Our target was a protein from a Clostridiales bacterium, annotated as an antibiotic biosynthesis monooxygenase, or possibly one domain of it.

Its sequence was: MLVLNVYYKVKPGKREEFYEAVAQSGVAEASRQEAGNIKYDYFRATDDPDLLLLIEHWKDQEAFDFHIQQPHFKELGSIKEEYVTDTNIMKLEG

The site spanned helices and strands, and the binder was a nanobody, numbered here sequentially, like the target.

The starting design was: QVQLVESGGGLVQPGGSLRLSCVDSRSISDNDFMNWYRQAPGKERELVAALLLFDSTNYADSVKGRFTISRDNAKNTVYLQMRDLKPEDTAVYYCNLENYDNPKNSPWGQGTQVTVSS

In silico complex, binder last:
Amino acid sequence: MLVLNVYYKVKPGKREEFYEAVAQSGVAEASRQEAGNIKYDYFRATDDPDLLLLIEHWKDQEAFDFHIQQPHFKELGSIKEEYVTDTNIMKLEG
Amino acid sequence: QVQLVESGGGLVQPGGSLRLSCVDSRSISDNDFMNWYRQAPGKERELVAALLLFDSTNYADSVKGRFTISRDNAKNTVYLQMRDLKPEDTAVYYCNLENYDNPKNSPWGQGTQVTVSS
């Protein structure tokens, strides 16, 4: 199982606007419909108003490689261009 | 601006080998994908090999076992090692970069010509 914690640093004051754009895009629903997806959920940092966490669980590397080539993944990229100043991808090990 | 420069092409006999290089004028990020495409005359550009996140690799079926993609982060260079070349591998080869946060192909360069003469 591939486990990713993706930390998005969002422009000051824009975290809720960013999440609303992501929610309206349908990216999370489309990602969860992929056969290889186990988890795809967003979380707000309570102590950092500009930090949004995405937790992704994928069956394996092949499932993740398929995900990053999908149109909904690319659509999220366009949204991130407007709102996100930095992305930190942490691959977790068991 | 991302500026990718392809090199290493040439004329080679069937069964020969070539190593293509793709040099980025800027640093390659851990979040970057590196792709090699090729375009033969009269055909559409096709993906040949990809170096994805976490060092995952993907190859077109037509080149599996013959081509190997790799990178040298110290030199900001991605390589395509081609072995057992065949006439059908004749094409202009292009490298291209995408990023996890902005998965759009970088501007296409001039490419490097590979010609396998039978």
């Amino acid at each position: 199982m591939l486990v990713l914690n993706v930390y998005y640093k969002v422009k000051p004051g824009k975290r809720e606007e960013f999440y609303e754009a992501v929610a309206q895009s349908g990216v999370a629903e489309a990602s969860r419909q992929e056969a290889g997806n186990i988890k795809y959920d967003y979380f707000r940092a309570t102590d950092d108003p500009d930090l949004l966490l995405l937790i992704e669980h994928w069956k394996d590397q092949e499932a993740f490689d398929f995900h990053i080539q999908q149109p909904h993944f690319k659509e999220l990229g366009s949204i991130k261009e407007e709102y996100v100043t930095d992305t930190n991808i942490m691959k977790l090990e068991g | 601006q991302v500026q990718l420069v392809e090199s290493g092409g040439g004329l080679v006999q069937p069964g020969g080998s070539l190593r293509l290089s793709c040099v980025d004028s800027r640093s390659i990020s851990d979040n970057d994908f590196m792709n090699w495409y090729r375009q033969a005359p009269g055909k559409e550009r096709e993906l040949v090999a990809a170096l994805l996140l976490f060092d995952s690799t993907n190859y077109a079926d037509s080149v599996k076992g013959r081509f190997t993609i790799s990178r040298d982060n110290a030199k900001n260079t991605v390589y395509l090692q081609m072995r057992d070349l065949k006439p059908e591998d004749t094409a202009v080869y292009y490298c291209n970069l995408e990023n996890y946060d902005n998965p759009k192909n970088s501007p296409w360069g001039q490419g490097t010509q590979v010609t396998v003469s039978s």

The target's helices offered Phe64, Ile68 and Phe73 among polar residues such as Gln61, Asp65 and Lys80, and its strands offered Leu4, Thr87 and Ile89. Nothing was measured: every structure was predicted, and every effect on binding was computed from those models. All mutations were in the binder, each set made on the best design so far and compared with it.

The first candidate changed phenylalanine 33 to leucine, serine 56 to asparagine and tyrosine 100 to serine. On the target, Phe33 had touched Ile68, Ser56 had hydrogen-bonded to Asp65, and Tyr100 had bonded to Glu56 and Lys80 while lying against Phe73, Thr87 and Ile89. This binder was predicted to engage far less tightly, and it could not be placed reliably. Losing the tyrosine ring was a plausible cause, though not an isolated one.

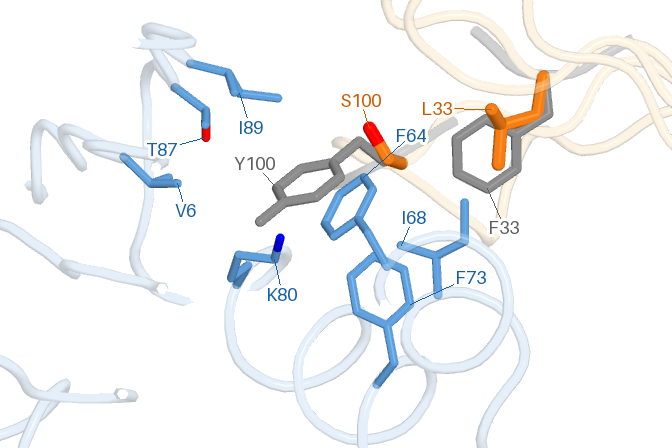
Tyrosine 100 to serine and phenylalanine 33 to leucine, overlaid on the earlier pose near target Ile68, Phe73 and Ile89, with old side chains gray, new ones orange and target residues blue. Only one of the repeated predictions is pictured each time, with dashes for its possible hydrogen bonds; only those that persist from model to model count as bonds in the text.

Next came leucine 53 to isoleucine. This CDR2 leucine had rested on the target's Phe64, its backbone hydrogen-bonded to Gln61. With the mutation present, the predicted hold loosened, and the pose became uncertain. Isoleucine branches closer to the backbone, so shape may have mattered.

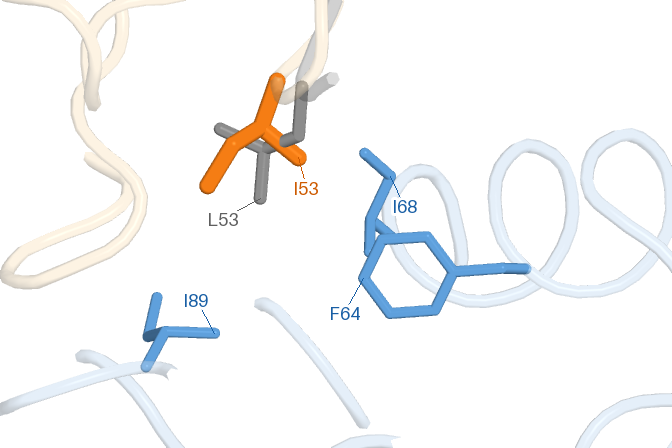
Leucine 53 to isoleucine, beside target Phe64, Ile68 and Ile89.

Another candidate combined phenylalanine 33 to isoleucine, serine 56 to glycine and tyrosine 100 to tryptophan, replacing contacts with the target's Ile68, Asp65 and the patch around Ile89, respectively. These greatly weakened predicted affinity, leaving no dependable pose. Glycine lacks serine's hydroxyl and tryptophan may have been too bulky, but the effects could not be separated.

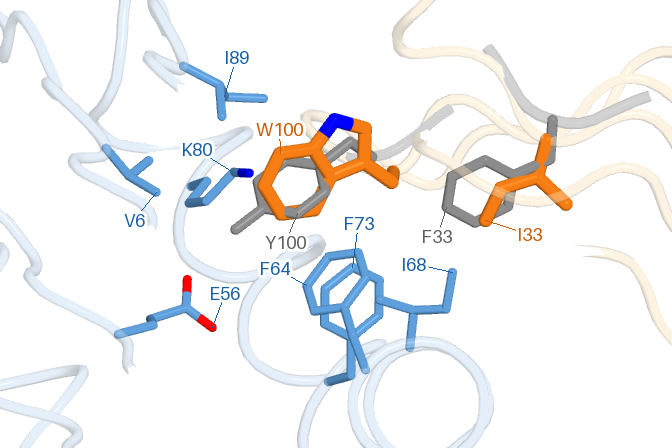
Tyrosine 100 to tryptophan and phenylalanine 33 to isoleucine, near target Ile68, Phe73 and Ile89.

Leucine 52 to threonine altered a CDR2 residue that had leaned on the target's Asp65. The predicted outcome was a loss of affinity, with no trustworthy placement. The shorter threonine perhaps covered too little of the helix.

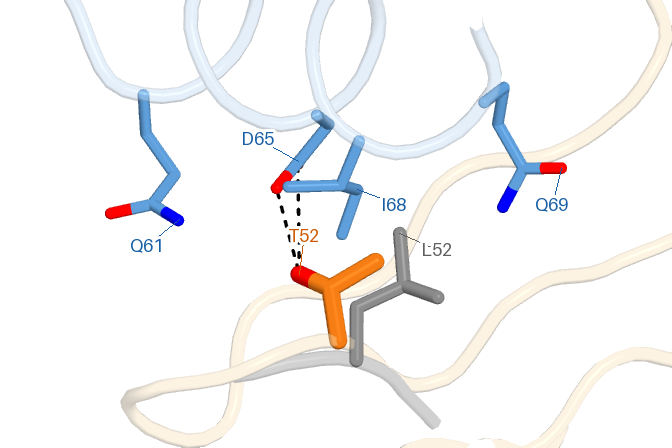
Leucine 52 to threonine, near target Asp65, Ile68 and Gln69.

Then came asparagine 31 to leucine, leucine 52 to phenylalanine and aspartate 101 to asparagine. On the target, Asn31 had only grazed Thr87 and Ile89, Leu52 had met Asp65, and Asp101 had formed a salt bridge with Lys80 and a hydrogen bond with Thr87. Relative to the starting design, the modelled interaction was stronger, and all three were carried forward.

Leu31 now settled against the target's Thr87 and Ile89, Phe52 stretched across Asp65, Ile68 and Gln69, and Asn101 hydrogen-bonded to Lys80 and Thr87. Added nonpolar coverage probably helped, although no single mutation could take the credit.

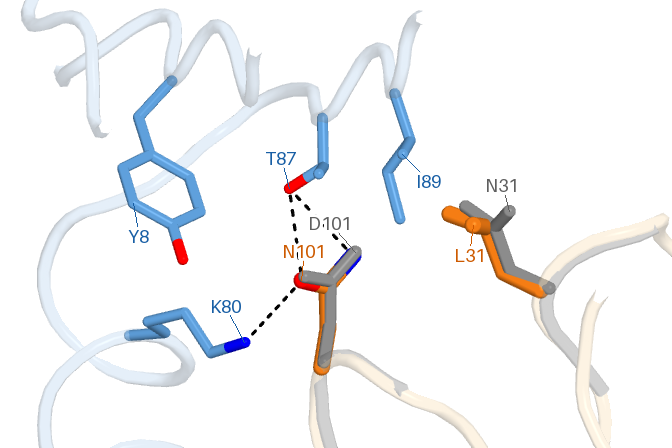
Aspartate 101 to asparagine and asparagine 31 to leucine, with target Lys80, Thr87 and Ile89.

The following candidate carried phenylalanine 33 to isoleucine, aspartate 55 to glycine and asparagine 99 to histidine. Only Phe33 had steadily touched the target, at Ile68. Predicted binding afterwards was much weaker, and no convincing pose emerged to explain why.

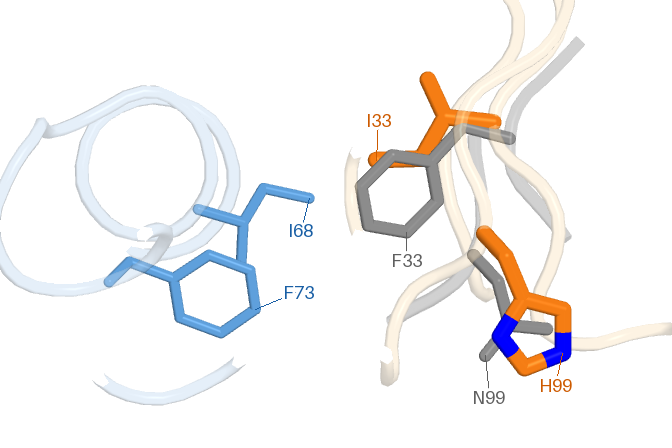
Phenylalanine 33 to isoleucine and asparagine 99 to histidine, near target Ile68 and Phe73.

Leucine 53 to isoleucine returned on the updated design, where the leucine still met the target's Phe64 and Gln61. The binder bearing it was predicted to engage less tightly. Ile53 kept the Phe64 contact but lost the backbone hydrogen bond to Gln61, suggesting that the branching had shifted the loop.

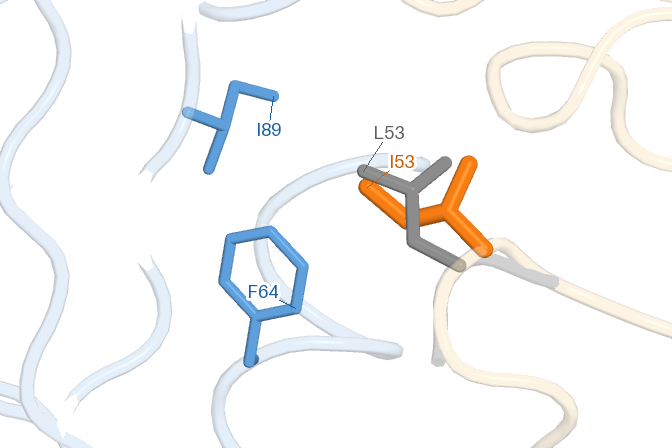
Leucine 53 to isoleucine, with target Phe64 and Ile89.

Phenylalanine 33 to isoleucine and aspartate 55 to glycine were then joined by asparagine 102 to arginine. Phe33 had lain against the target's Ile68, Asp55 had lacked a steady partner, and Asn102 had hydrogen-bonded to the target's Glu81. With these present, the computed hold loosened. Yet Arg102 formed a salt bridge with Glu81, Ile33 still touched Ile68, and the binder's Tyr100 reached Ile68 too. The contacts did not explain the loss.

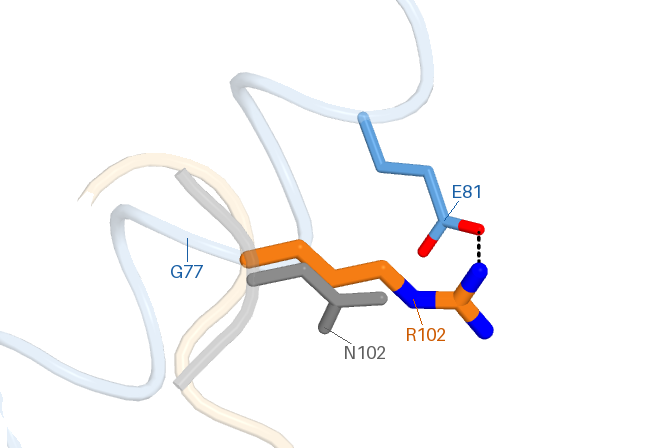
Asparagine 102 to arginine, with target Gly77 and Glu81.

Asparagine 102 to histidine changed that same CDR3 partner of the target's Glu81, with nothing else altered. It left predicted affinity about as it was, and was not kept. His102 rested against Glu81 without the hydrogen bond. The binder's Glu98 also lost a salt bridge to the target's Lys74, Asn101 its bond to Lys80, and Pro103 its contact with Phe73, so these may have been dispensable.

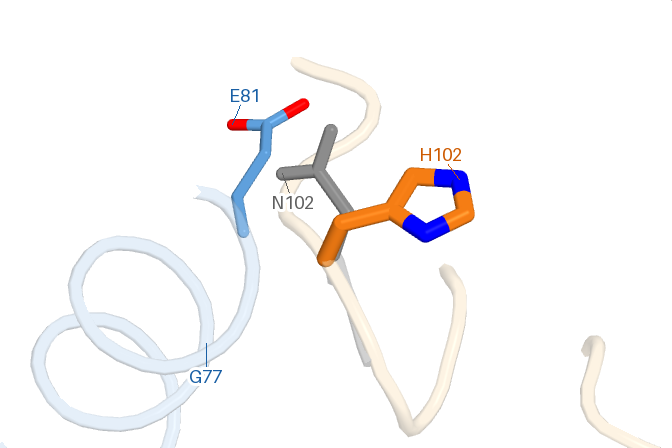
Asparagine 102 to histidine, with target Gly77 and Glu81.

Aspartate 55 to glycine was then tested alone, at a CDR2 position with no lasting target contact. The prediction was a loss of affinity. Gly55 made no steady contact either, but its flexibility may have unsettled the loop. This mutation could have contributed to the losses in both earlier candidates containing it.

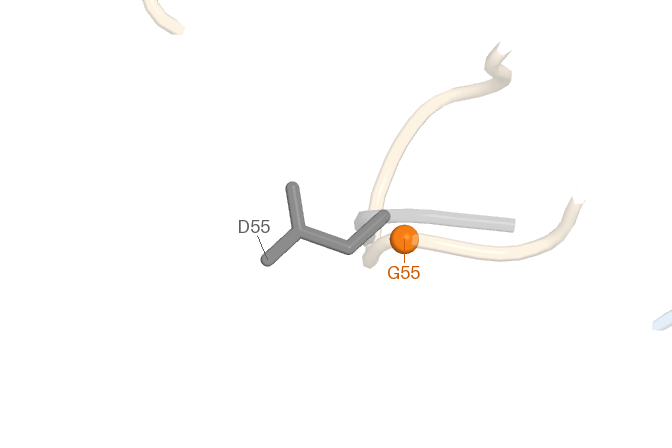
Aspartate 55 to glycine, with no target residue close enough to be drawn.

Leucine 31 to valine came with phenylalanine 33 to tyrosine and asparagine 101 to threonine. On the target, Leu31 had covered Thr87 and Ile89, Phe33 had met Ile68, and Asn101 had bonded to Lys80 and Thr87. Against the best design so far, the modelled interaction was far weaker, with no reliable pose. Valine and threonine possibly fell short of their partners, though the added tyrosine hydroxyl might also have mattered.

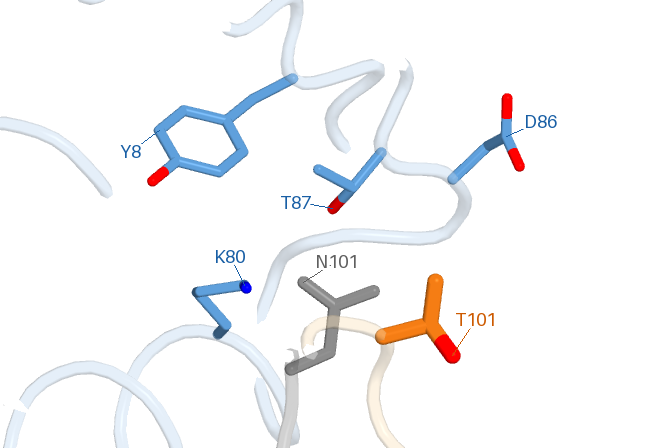
Asparagine 101 to threonine, near target Lys80, Asp86 and Thr87.

Within CDR2, one candidate changed leucine 53 to threonine, phenylalanine 54 to glutamate and serine 56 to histidine. Phe54 had nestled among the target's Leu4, Gln61, Phe64, Ile89 and Lys91, while Leu53 shared Gln61 and Phe64 and Ser56 bonded to Asp65. Binding after these was predicted to be much weaker, and the placement was doubtful. Polar and charged groups probably suited this largely nonpolar patch poorly.

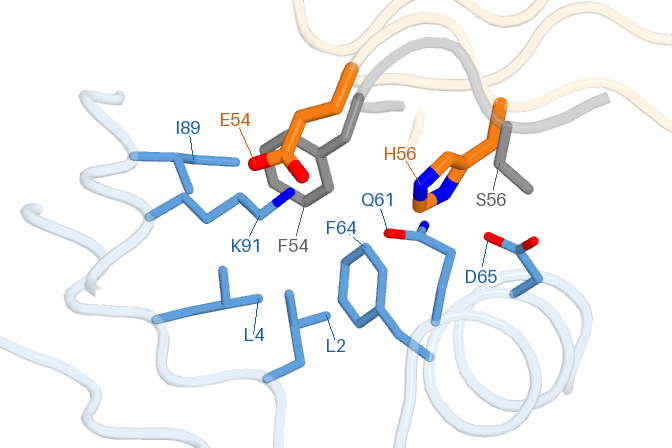
Phenylalanine 54 to glutamate and serine 56 to histidine, overlaid on the earlier pose near target Leu4, Phe64, Asp65 and Lys91.

Next were aspartate 32 to leucine, methionine 34 to alanine and asparagine 99 to histidine, none at a position in steady contact with the target. This binder was predicted to engage more tightly, and it became the best design so far, with all three retained.

Leu32 lay against the target's Ile68 and Phe73, while Ala34 and His99 made no steady contact. Elsewhere, the binder's Leu53 reached Ile89, Asn101 bonded to the backbone of Thr87, and Pro103 met Glu81. In exchange, its Leu31 left Ile89, Phe52 left Ile68, and Tyr100 lost its bond to Glu56. Replacing a charge with leucine beside nonpolar residues was the likeliest benefit, though it was not tested alone.

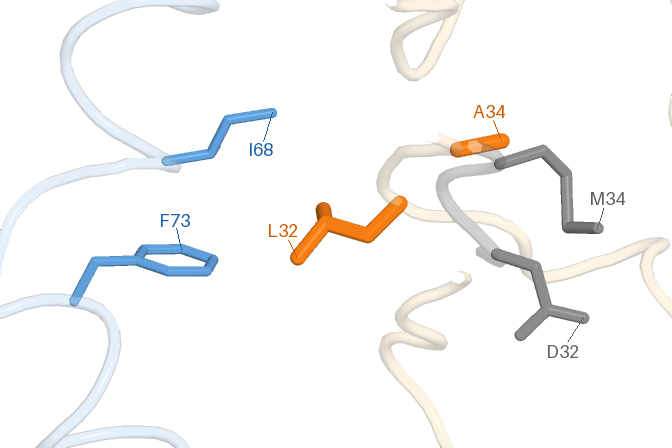
Aspartate 32 to leucine and methionine 34 to alanine, with target Ile68 and Phe73.

Leucine 53 to isoleucine then accompanied phenylalanine 54 to tyrosine and glutamate 98 to tyrosine. On the target, Leu53 had touched Phe64 and Ile89, and Phe54 had touched Leu4, Gln61, Phe64 and Lys91, while Glu98 had no steady partner. With these in place, the predicted hold loosened. Tyr54 kept most contacts and made a backbone hydrogen bond to Gln61, and Tyr98 reached Phe73, but Ile53 lost Ile89. Given its earlier results, the isoleucine was the main suspect.

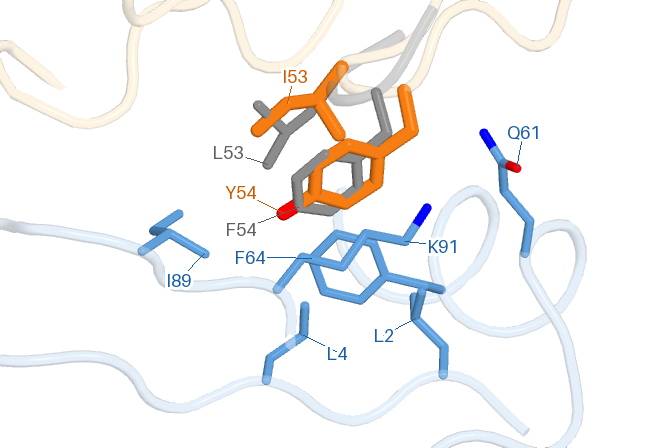
Phenylalanine 54 to tyrosine and leucine 53 to isoleucine, among target Leu4, Gln61, Phe64 and Ile89.

Leucine 53 to tyrosine put a ring where the leucine had met the target's Phe64 and Ile89. It sharply weakened predicted affinity, and no credible pose remained. Together with the isoleucine results, this suggested a snug space that suited leucine's particular shape.

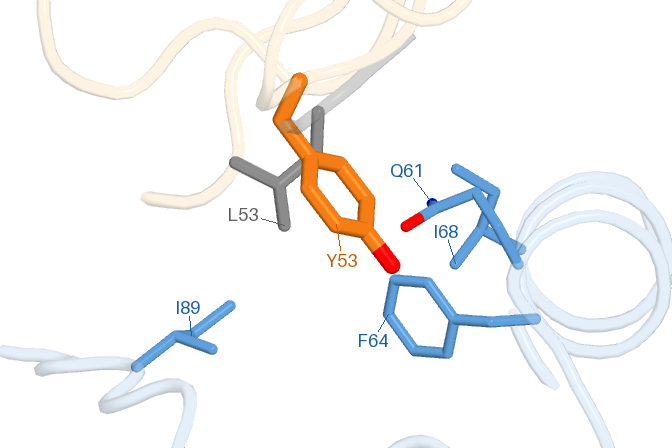
Leucine 53 to tyrosine, overlaid on the earlier pose near target Phe64, Ile68 and Ile89.

Phenylalanine 33 to isoleucine was now tried by itself, replacing the CDR1 ring that touched the target's Ile68. The predicted outcome was a gain of affinity, and the mutation was carried forward. Ile33 touched the same residue, so the contacts did not explain the gain, though a smaller side chain may have fitted better beside Leu32. Its earlier losses had all come with other mutations and on other backgrounds.

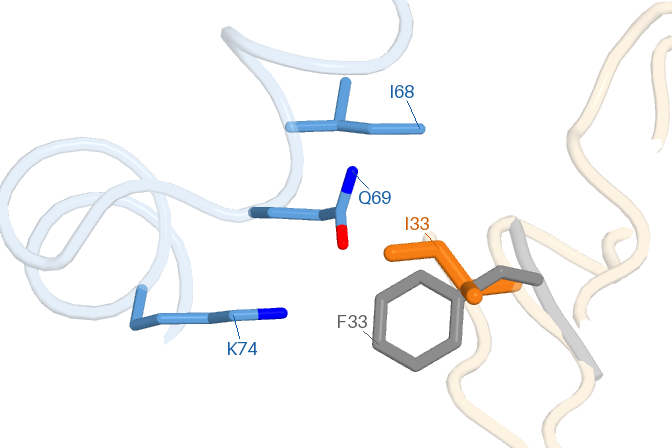
Phenylalanine 33 to isoleucine, with target Ile68, Gln69 and Lys74.

Another candidate brought phenylalanine 54 to isoleucine, serine 56 to asparagine and tyrosine 100 to histidine. Phe54 had sat by the target's Leu4 and Phe64, Ser56 had bonded to Asp65, and Tyr100 had covered Thr87 and Ile89, its backbone bonded to Lys80. The set made the computed interaction far weaker, and the binder could not be positioned with confidence. Shrinking both aromatic side chains probably cost packing, though Asn56 might have shared the blame.

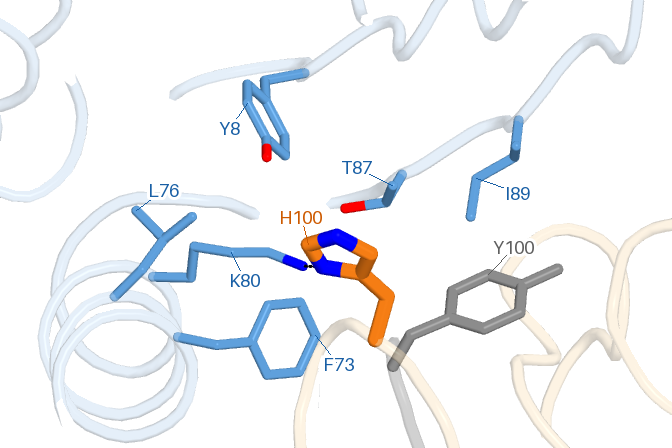
Tyrosine 100 to histidine, near target Phe73, Lys80, Thr87 and Ile89.

In CDR1 came serine 29 to threonine, leucine 32 to tyrosine and isoleucine 33 to proline. Ser29 had no steady contact, Leu32 and Ile33 had shared the target's Ile68, and Leu32 had also met Phe73. Predicted binding afterwards was much weaker, without a dependable pose. Tyrosine may have crowded the site, or proline may have distorted the loop.

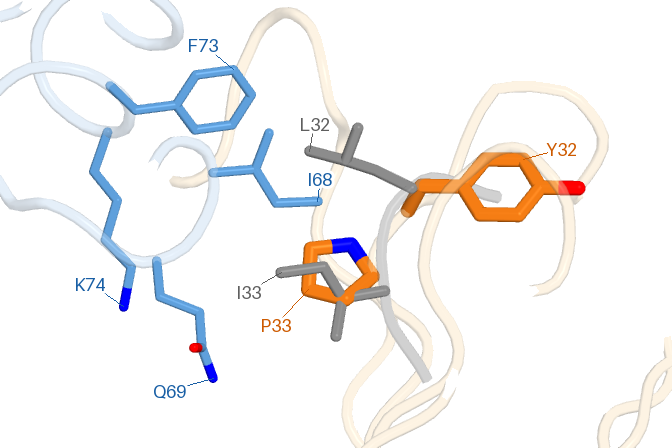
Leucine 32 to tyrosine and isoleucine 33 to proline, near target Ile68 and Phe73.

Serine 29 to threonine was also combined with two reversions, leucine 32 to aspartate and histidine 99 to asparagine. Of the old residues, only Leu32 had steadily touched the target, at Ile68 and Phe73. This binder was predicted to engage far less tightly.

None of the new residues made steady contact. The binder's Tyr100 shifted from Thr87 toward Ile68 and Phe73, Leu53 traded Ile89 for a backbone bond to Gln61, and Asn101 lost its bond to the backbone of Thr87. This supported a central role for Leu32, again without isolating it.

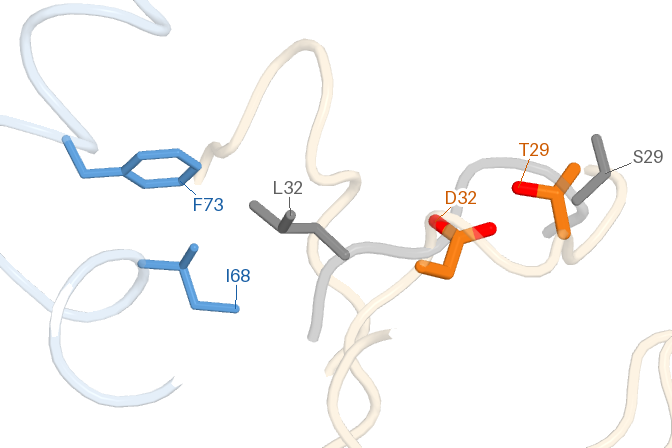
Leucine 32 to aspartate and serine 29 to threonine, with target Ile68 and Phe73.

The best design overall therefore carried Leu31, Leu32, Ile33, Ala34, Phe52, His99 and Asn101. It was predicted to bind far better than the start, with a confidently modelled interface.

Its sequence was: QVQLVESGGGLVQPGGSLRLSCVDSRSISDLLIANWYRQAPGKERELVAALFLFDSTNYADSVKGRFTISRDNAKNTVYLQMRDLKPEDTAVYYCNLEHYNNPKNSPWGQGTQVTVSS

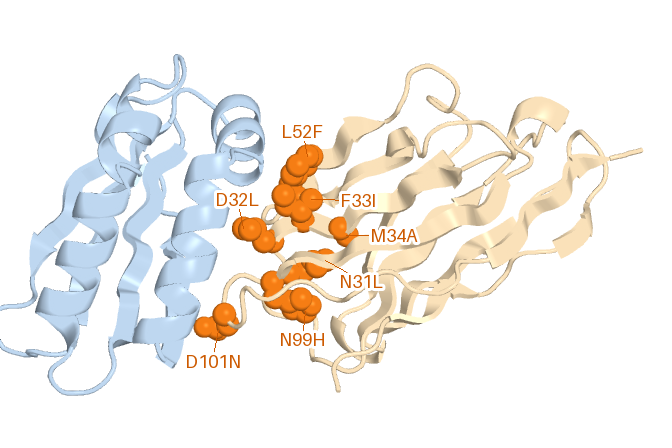
The final complex, with the target pale blue, the binder pale orange and side chains differing from the start shown as orange spheres.

So what did this target want? The predictions favored aliphatic side chains at binder positions 32 and 33 against the target's Ile68, with Leu32 also covering Phe73. In CDR2, they favored phenylalanine at 52 along the helix, leucine at 53 against the target's Phe64 and Ile89, and phenylalanine at 54 beside Leu4 and Lys91. The best design also kept a small hydroxyl at 56 for the target's Asp65, tyrosine at 100 over Thr87 and Ile89, and an amide at 101 beside Thr87, although positions 54, 56, 100 and 101 were never varied alone. At the edge, the binder's Glu98 paired with the target's Lys74, and its Pro103 and Lys104 met Glu81.

The predictions argued against threonine at 52, isoleucine or tyrosine at 53, glycine at 55 and, less directly, aspartate at 32. Overall, they favored well-fitted nonpolar packing, and an added salt bridge or a larger ring was no guarantee of a gain.